Interviewer: The target is 2',3'-cyclic-nucleotide 3'-phosphodiesterase from Spizellomyces: MVDVVYSLWLCPSEPTVQSYLKKVIDTFSDRLDTPKWNPHITLLGGINTSKEDVIALTRKVADAGANFNVTLSDIATKDLYYQCVMAVPHPSDPLIELNTTARKVFEKEDQPLFWPHLSLIYGDLDKELKREIAEEVKKEFNVVGQIVDVKSIQIWSTTGSPEKWEFIAETPLK

The starting minibinder is: SRVERLREDAYEMLDEWFESSGRYSASDEEEYERIEEMIENADEEELKEALWQFDEGALPNLR

A model of the two together, with the target as the first chain:
């Protein structure tokens, strides 16, 4: 029996921004020999419904929202494999409200406080290297100040390791 | 070791999840203990998967 876990991702809608952030992720993934993924902010994760249900419920979430922008305002580091080096969006009401709607629709209101982030690097890196990389991203890459235009919610199968993650569907906001 | 560090991180995230949720019912305690046992017995890849699920705000469900 295979249990599928779904996640709702907010991805850059403008192809140039999507491609650039993907290039940043790939650059560090290649340098560090770590997994690759597509740039995203996780709206809601840990969804254990059927594929048909996640699609239908996501439409309900999207119907309650509208297109919005977020600005990546800082680079953060943490000592967690999947929270290693991250771009952090400036807080915005539309982003927080969409998460609130998603938690209600999917009955996940007991999840911890939403902390939105766009991961640039996954891995187990020592603290000095992480600090140096975070400074490199701030100074040498066009990440801080980047505007992520969100026009849809993407559904991904996020079961297992990143190389197994699979796009399922895309649901427009509005 | 790396595995031991990942396991410590997973225990920390489990505690933070339940502290943030404010849940302390008997079924919540049973769920906490189940996940704690899962973390105790997890190998490196299972710990990485658990940490990813915590990153997304979820309780791990490893099978």

Designer: Every structure and binding effect discussed here comes from prediction, not measurement.

Interviewer: What does Asp9Ile do to the binder?

Designer: It scores below the starting design. Asp9, in helix 1, rests against the target's Leu80. Isoleucine might seem a natural partner for leucine, but the model finds no reliable placement for this binder, so the start remains the current lead.

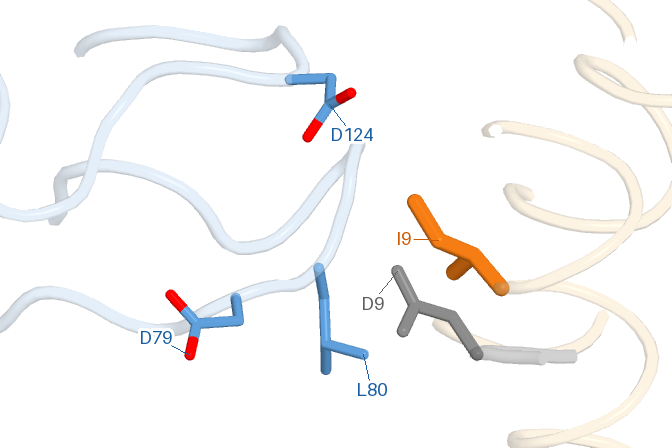
Asp9Ile near the target's Asp79 and Leu80, with the old side chain gray, the new one orange and target residues blue. Here and below, any dashes link polar atoms that lie close in one sampled model; some don't hold up in repeat predictions, and the text doesn't count them.

Interviewer: And Arg2Lys/Glu56Ile?

Designer: The calculation disfavors it, and the binding mode becomes uncertain. Arg2 only grazes the target's Asp124, whereas Glu56, in helix 3, hydrogen-bonds to the target's Ser7 and Thr42. Isoleucine cannot make those bonds, a plausible cause, though the swaps are not separated.

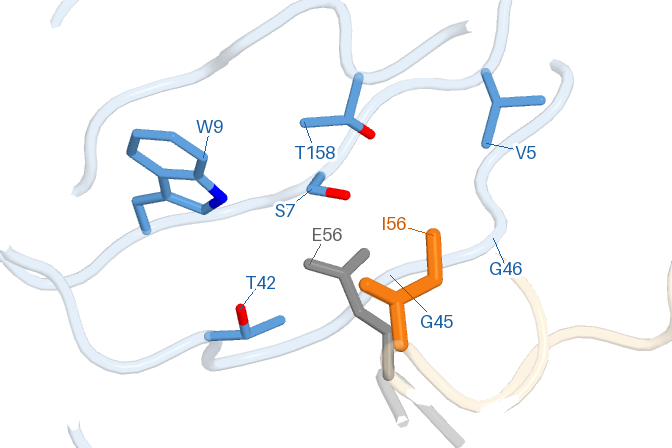
Glu56Ile with the target's Ser7, Thr42 and Gly45.

Interviewer: How about Ala58Val?

Designer: It is predicted to bind more weakly. This loop alanine brushes the target's Gly45, Gly46 and Gln111. With valine there is no dependable pose, and such light contacts don't explain why.

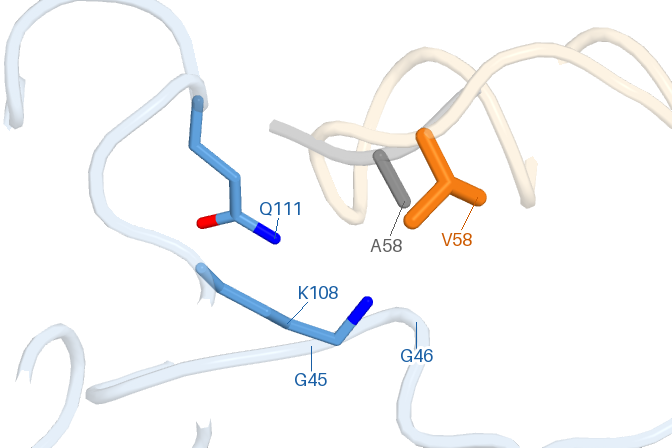
Ala58Val beside the target's Gly45, Gly46 and Gln111.

Interviewer: What happens with Arg2Leu/Trp17Tyr?

Designer: That design is favored and becomes the current lead. Leu2 sits more fully against the target's Asp124 than arginine does. Tyr17, a smaller aromatic in helix 1, keeps tryptophan's contact with the target's Pro112 but not Asp110. The binder's Glu49 also reaches the target's Gly160. Neither swap can take the credit alone.

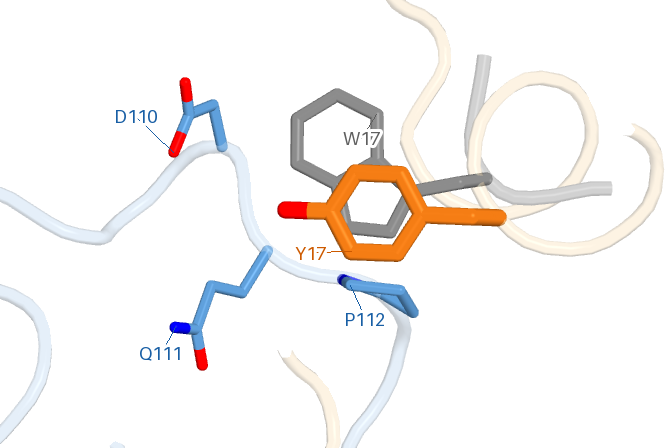
Trp17Tyr with the target's Asp110 and Pro112.

Interviewer: And Asp9His/Leu62Phe?

Designer: It scores below the current lead. In the lead, Asp9 hydrogen-bonds to the target's backbone at Tyr81 and Tyr82. Histidine still touches Leu80 but bonds to the backbone of Asp79 instead, perhaps a poor trade. Phe62 loses leucine's faint contact with the target's Val2, while the binder's Trp52 gains a hydrogen bond to the target's Thr158.

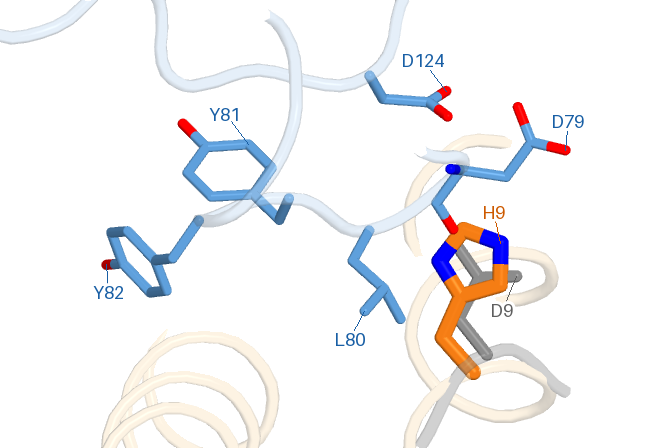
Asp9His among the target's Asp79, Leu80, Tyr81 and Tyr82.

Interviewer: What about Arg5Ser/Arg23Phe?

Designer: It is predicted to destabilize the complex severely, leaving no credible pose. Arg5 lies against the target's Tyr81 and forms a salt bridge with Asp124, while the loop residue Arg23 pairs with the target's Asp110. Both replacements are uncharged, so lost charge pairing is a likely reason.

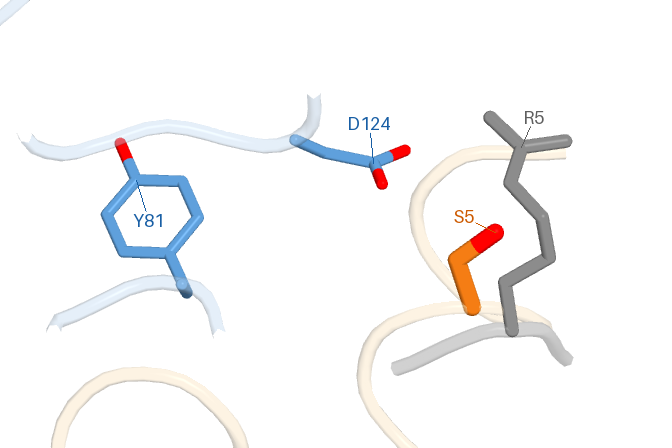
Arg5Ser with the target's Tyr81 and Asp124.

Interviewer: How does Asp9Val/Ala58Gly fare?

Designer: It scores far below the current lead and cannot be placed with confidence. Valine's side chain cannot accept Asp9's hydrogen bonds from the target backbone, and glycine may loosen the binder's loop. Every replacement of Asp9 has lost ground, suggesting that its small carboxylate suits this site.

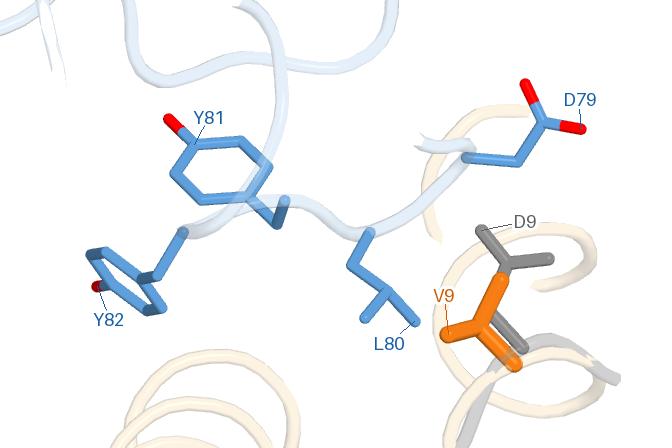
Asp9Val near the target's Leu80, Tyr81 and Tyr82.

Interviewer: And Leu51Ile/Glu56Leu?

Designer: The calculation strongly disfavors the pair and settles on no clear arrangement. Leu51 leans on the target's Tyr82, and isoleucine branches closer to the backbone, which may alter that fit. Leu56 removes the group that bonds to the target's Ser7 and Thr42.

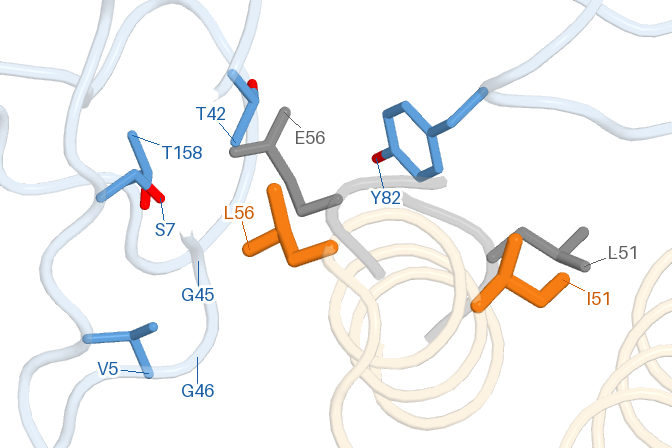
Leu51Ile/Glu56Leu with the target's Ser7, Thr42 and Tyr82.

Interviewer: What comes of Glu49Asp/Asn61Asp?

Designer: It is predicted to be harmful. Asp49, though shorter, retains the contact with the target's Gly160. Asn61 only skims the target's Val2, but aspartate there puts a negative charge near the target's Asp3, so repulsion may contribute.

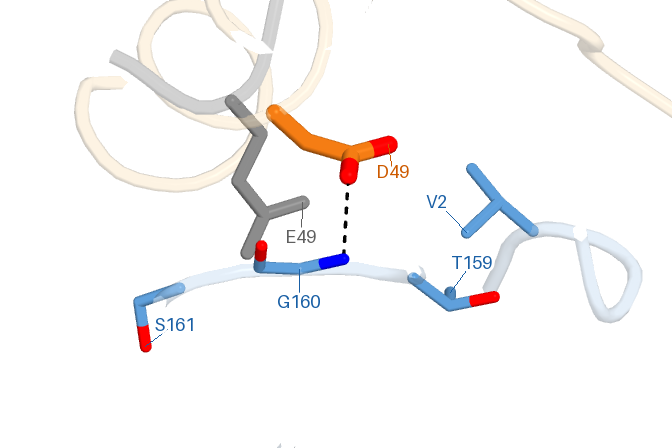
Glu49Asp beside the target's Thr159, Gly160 and Ser161.

Interviewer: And Leu2Arg/Met13Gln?

Designer: This design scores below the current lead. Arg2 still meets the target's Asp124, and Gln13 meets Leu80 as methionine does. Elsewhere, the binder's Leu51 loses the target's Tyr82, and Trp52 loses the target's Tyr122. Those losses may matter, but the local contacts don't explain them.

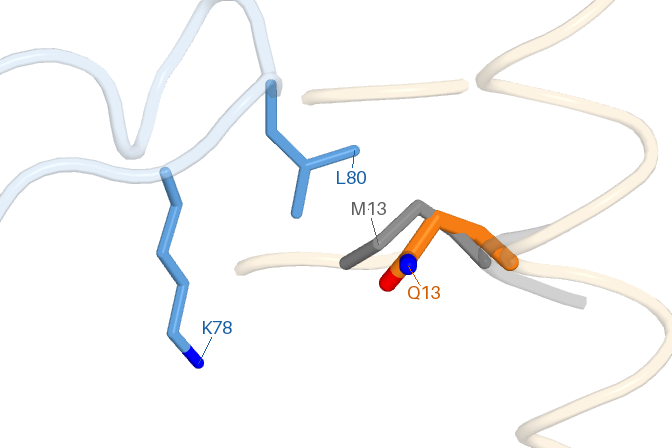
Met13Gln with the target's Lys78 and Leu80.

Interviewer: What about Glu49Asn/Ala58Arg?

Designer: Weaker binding is predicted. Asn49 keeps the target's Gly160 and adds a backbone hydrogen bond with Ser161, while Arg58 lies against the target's Val5 and Gly46. The contacts look richer, so they don't account for the decline.

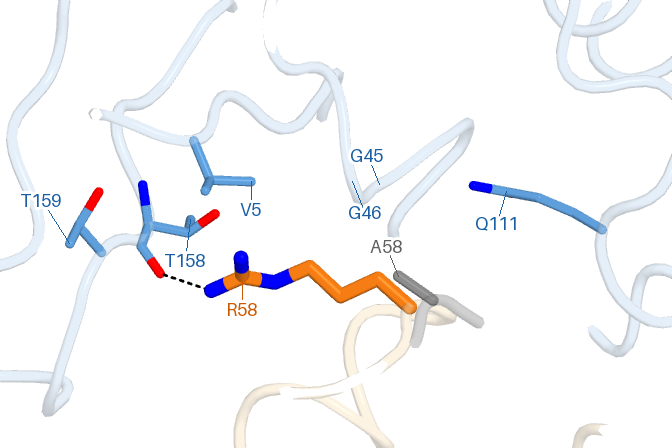
Ala58Arg near the target's Val5, Gly45 and Gly46.

Interviewer: How does Trp52Phe do?

Designer: It is predicted to bind more tightly and becomes the current lead. In helix 3, tryptophan contacts the target's Tyr122 and Trp165; phenylalanine sits against Tyr82, Thr158 and Trp165. The binder's Leu51 loses Tyr82, yet this lone swap still helps. I infer that the smaller ring fits this largely aromatic pocket better.

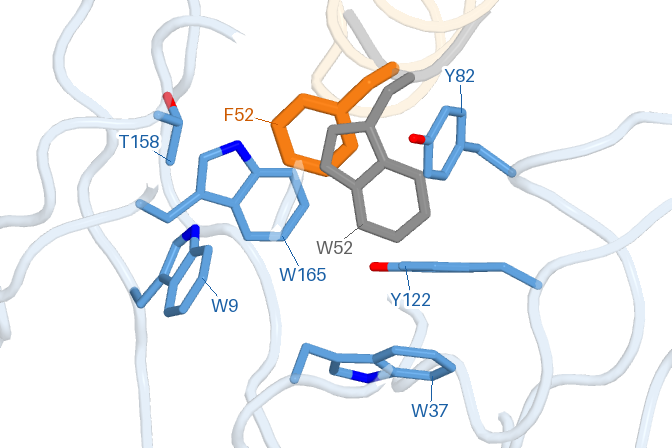
Trp52Phe among the target's Tyr82, Tyr122, Thr158 and Trp165.

Interviewer: And Leu2Trp/Tyr17His?

Designer: It scores far below the current lead, with no trustworthy pose. Tryptophan adds bulk where Leu2 meets the target's Asp124, and histidine offers a smaller, more polar ring where Tyr17 covers the target's Pro112. Either could be responsible.

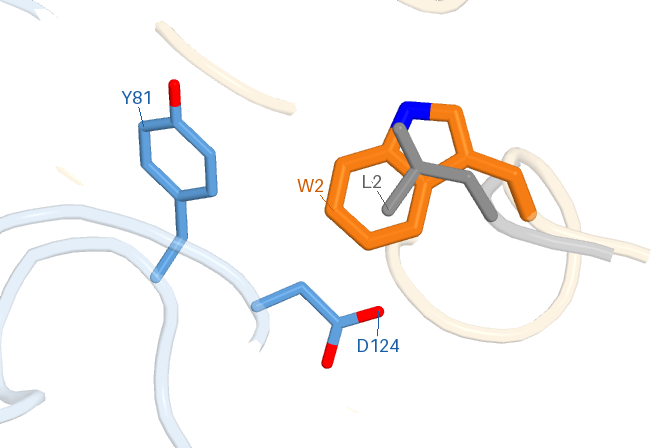
Leu2Trp with the target's Tyr81 and Asp124.

Interviewer: What does Met13Gln/Lys48Met give?

Designer: The pair is predicted to stabilize the complex, and both swaps carry forward. Gln13 stays against the target's Leu80. Lys48 touches the target's Tyr81, while methionine reaches Tyr82 and Ser161 too, and the binder's Glu45 gains a salt bridge with the target's Lys164. A flexible, uncharged chain plausibly suits those tyrosines, though Met48 never arrives alone.

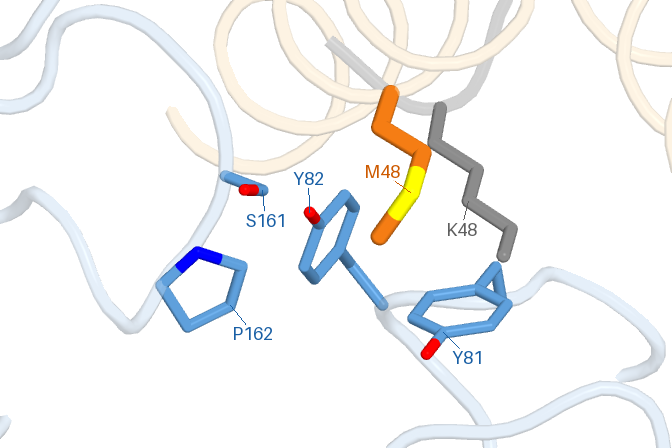
Lys48Met beside the target's Tyr81, Tyr82 and Ser161.

Interviewer: And Glu45Pro/Glu56Arg?

Designer: It is predicted to be very harmful, and the binder's position is unresolved. Proline removes the charge that pairs with the target's Lys164 and may distort helix 3. Arginine puts a longer, positive chain where Glu56 now hydrogen-bonds to the target's Ser7, Trp9 and Thr42.

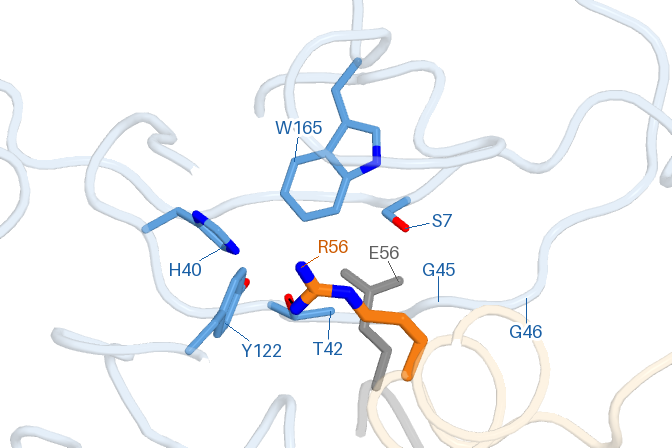
Glu56Arg with the target's Ser7, His40 and Thr42.

Interviewer: How about Phe52Asp/Glu56Leu?

Designer: That falls far below the current lead, again without a convincing pose. Aspartate brings charge to a position surrounded by the target's Trp9, Tyr82, Thr158 and Trp165, and leucine strips away Glu56's hydrogen bonding. Each seems mismatched to its surroundings.

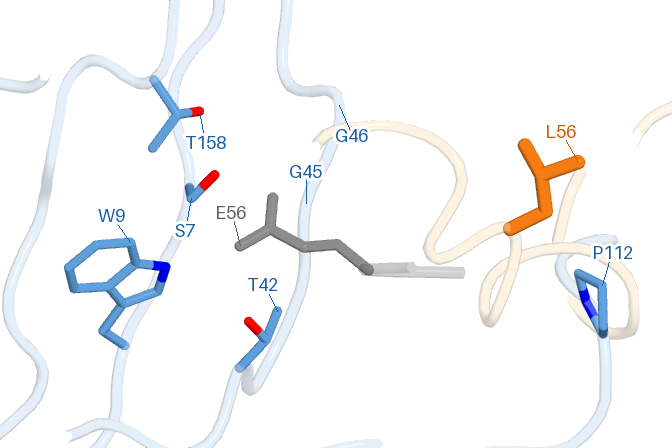
Glu56Leu laid onto the earlier design's pose, near the target's Ser7, Trp9 and Thr42.

Interviewer: And Met48Lys/Phe52Ile?

Designer: Much weaker binding is predicted. Lys48 retains only the target's Tyr82. Ile52 keeps Tyr82 and Trp165 but trades Trp9 and Thr158 for Tyr122 and Pro162. The binder's Arg23 and Glu45 lose their salt bridges and Glu49 its hydrogen bond to the target's Gly160 backbone, although the binder's Gly57 gains a backbone bond to the target's Gln111. The pair seems to shift the wider interface, so hydrophobicity at position 52 may not be enough.

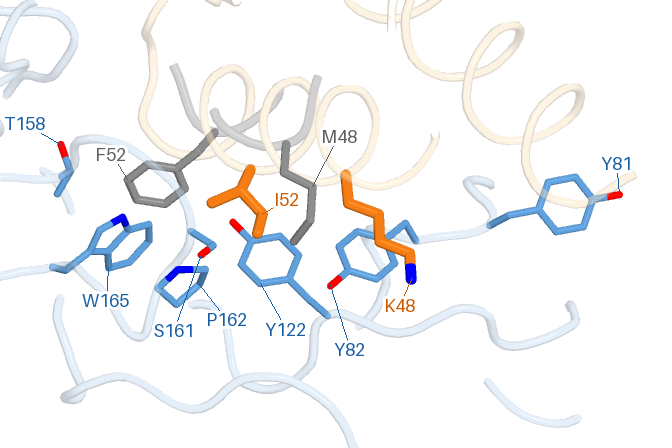
Met48Lys/Phe52Ile among the target's Tyr81, Tyr82, Thr158 and Trp165.

Interviewer: What happens with Leu2Arg/Ser20Gln?

Designer: The calculation favors it, making it the current lead. The restored Arg2 gives up leucine's contact with the target's Asp124 and just brushes Tyr81. Glutamine, being longer, rests against the target's Pro112, which Ser20 scarcely reaches. That may be the gain, but it isn't isolated. Leu2Arg and Met13Gln, disfavored together earlier, now both belong to the lead, so context matters.

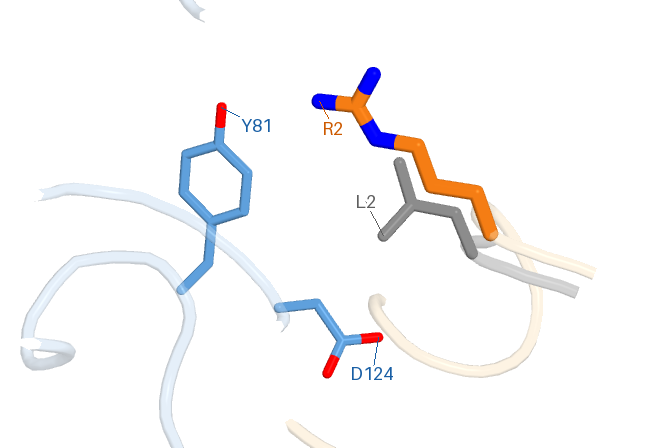
Leu2Arg with the target's Tyr81 and Asp124.

Interviewer: And Ala58Arg/Arg63His?

Designer: It is strongly disfavored, with no reliable placement. Arginine adds bulk and charge where Ala58 lightly meets the target's Gly45, Gly46 and Gln111. Histidine, shorter and mostly neutral, probably complements the target's Asp3 less well than Arg63 does.

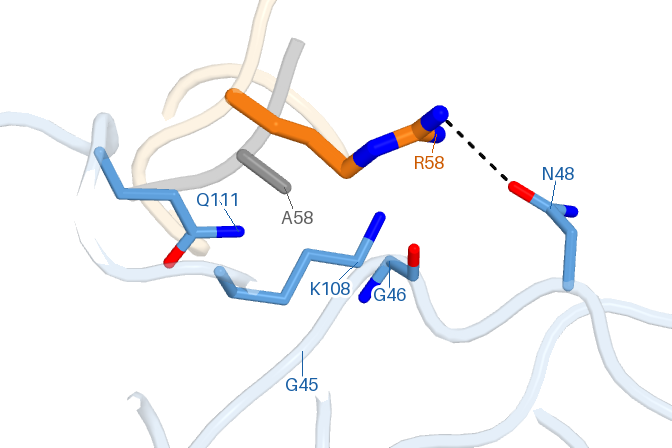
Ala58Arg near the target's Gly45, Gly46 and Gln111.

Interviewer: Which design is best overall?

Designer: The one carrying Met13Gln/Trp17Tyr/Ser20Gln/Lys48Met/Trp52Phe, with position 2 back at arginine. It scores far above the start, and its interface is predicted with confidence.

Its sequence is: SRVERLREDAYEQLDEYFEQSGRYSASDEEEYERIEEMIENADEEELMEALFQFDEGALPNLR

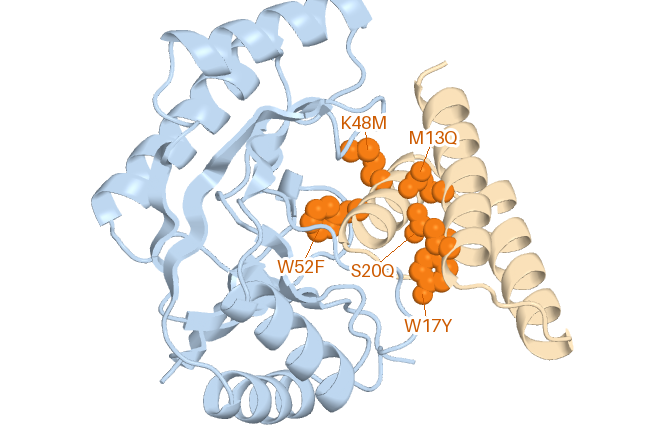
The whole final complex, with the target pale blue, the binder pale orange and side chains that differ from the start as orange spheres.

Interviewer: What does this target want from a binder?

Designer: In helix 3, the predictions favor a compact aromatic at 52, among the target's Trp9, Tyr82, Thr158 and Trp165. This is the only gain traced to a single swap. Beside it, they favor designs with flexible, nonpolar Met48 and Leu51 against the target's Tyr81 and Tyr82. Acids supply the hydrogen bonds and charge pairing: Glu56 with the target's Ser7, Trp9 and Thr42, Glu45 with Lys164, Glu49 with the Gly160 backbone, and Asp55, never varied, with Gln83 and His117.

In helix 1, the favored design pairs Arg5 with the target's Asp124, sets Leu6 against Tyr81, places Asp9 and Gln13 by Leu80, and covers Pro112 with Tyr17 and Gln20. Arg63 stays near the target's Asp3.

The calculations argue against replacing Asp9 or Ala58, putting nonpolar or positive residues at 56, using aspartate or isoleucine at 52, removing arginines that face target acids, and adding negative charge near the target's Asp3. Most of those warnings come from paired swaps, so they apply more firmly to the combinations than to any one residue.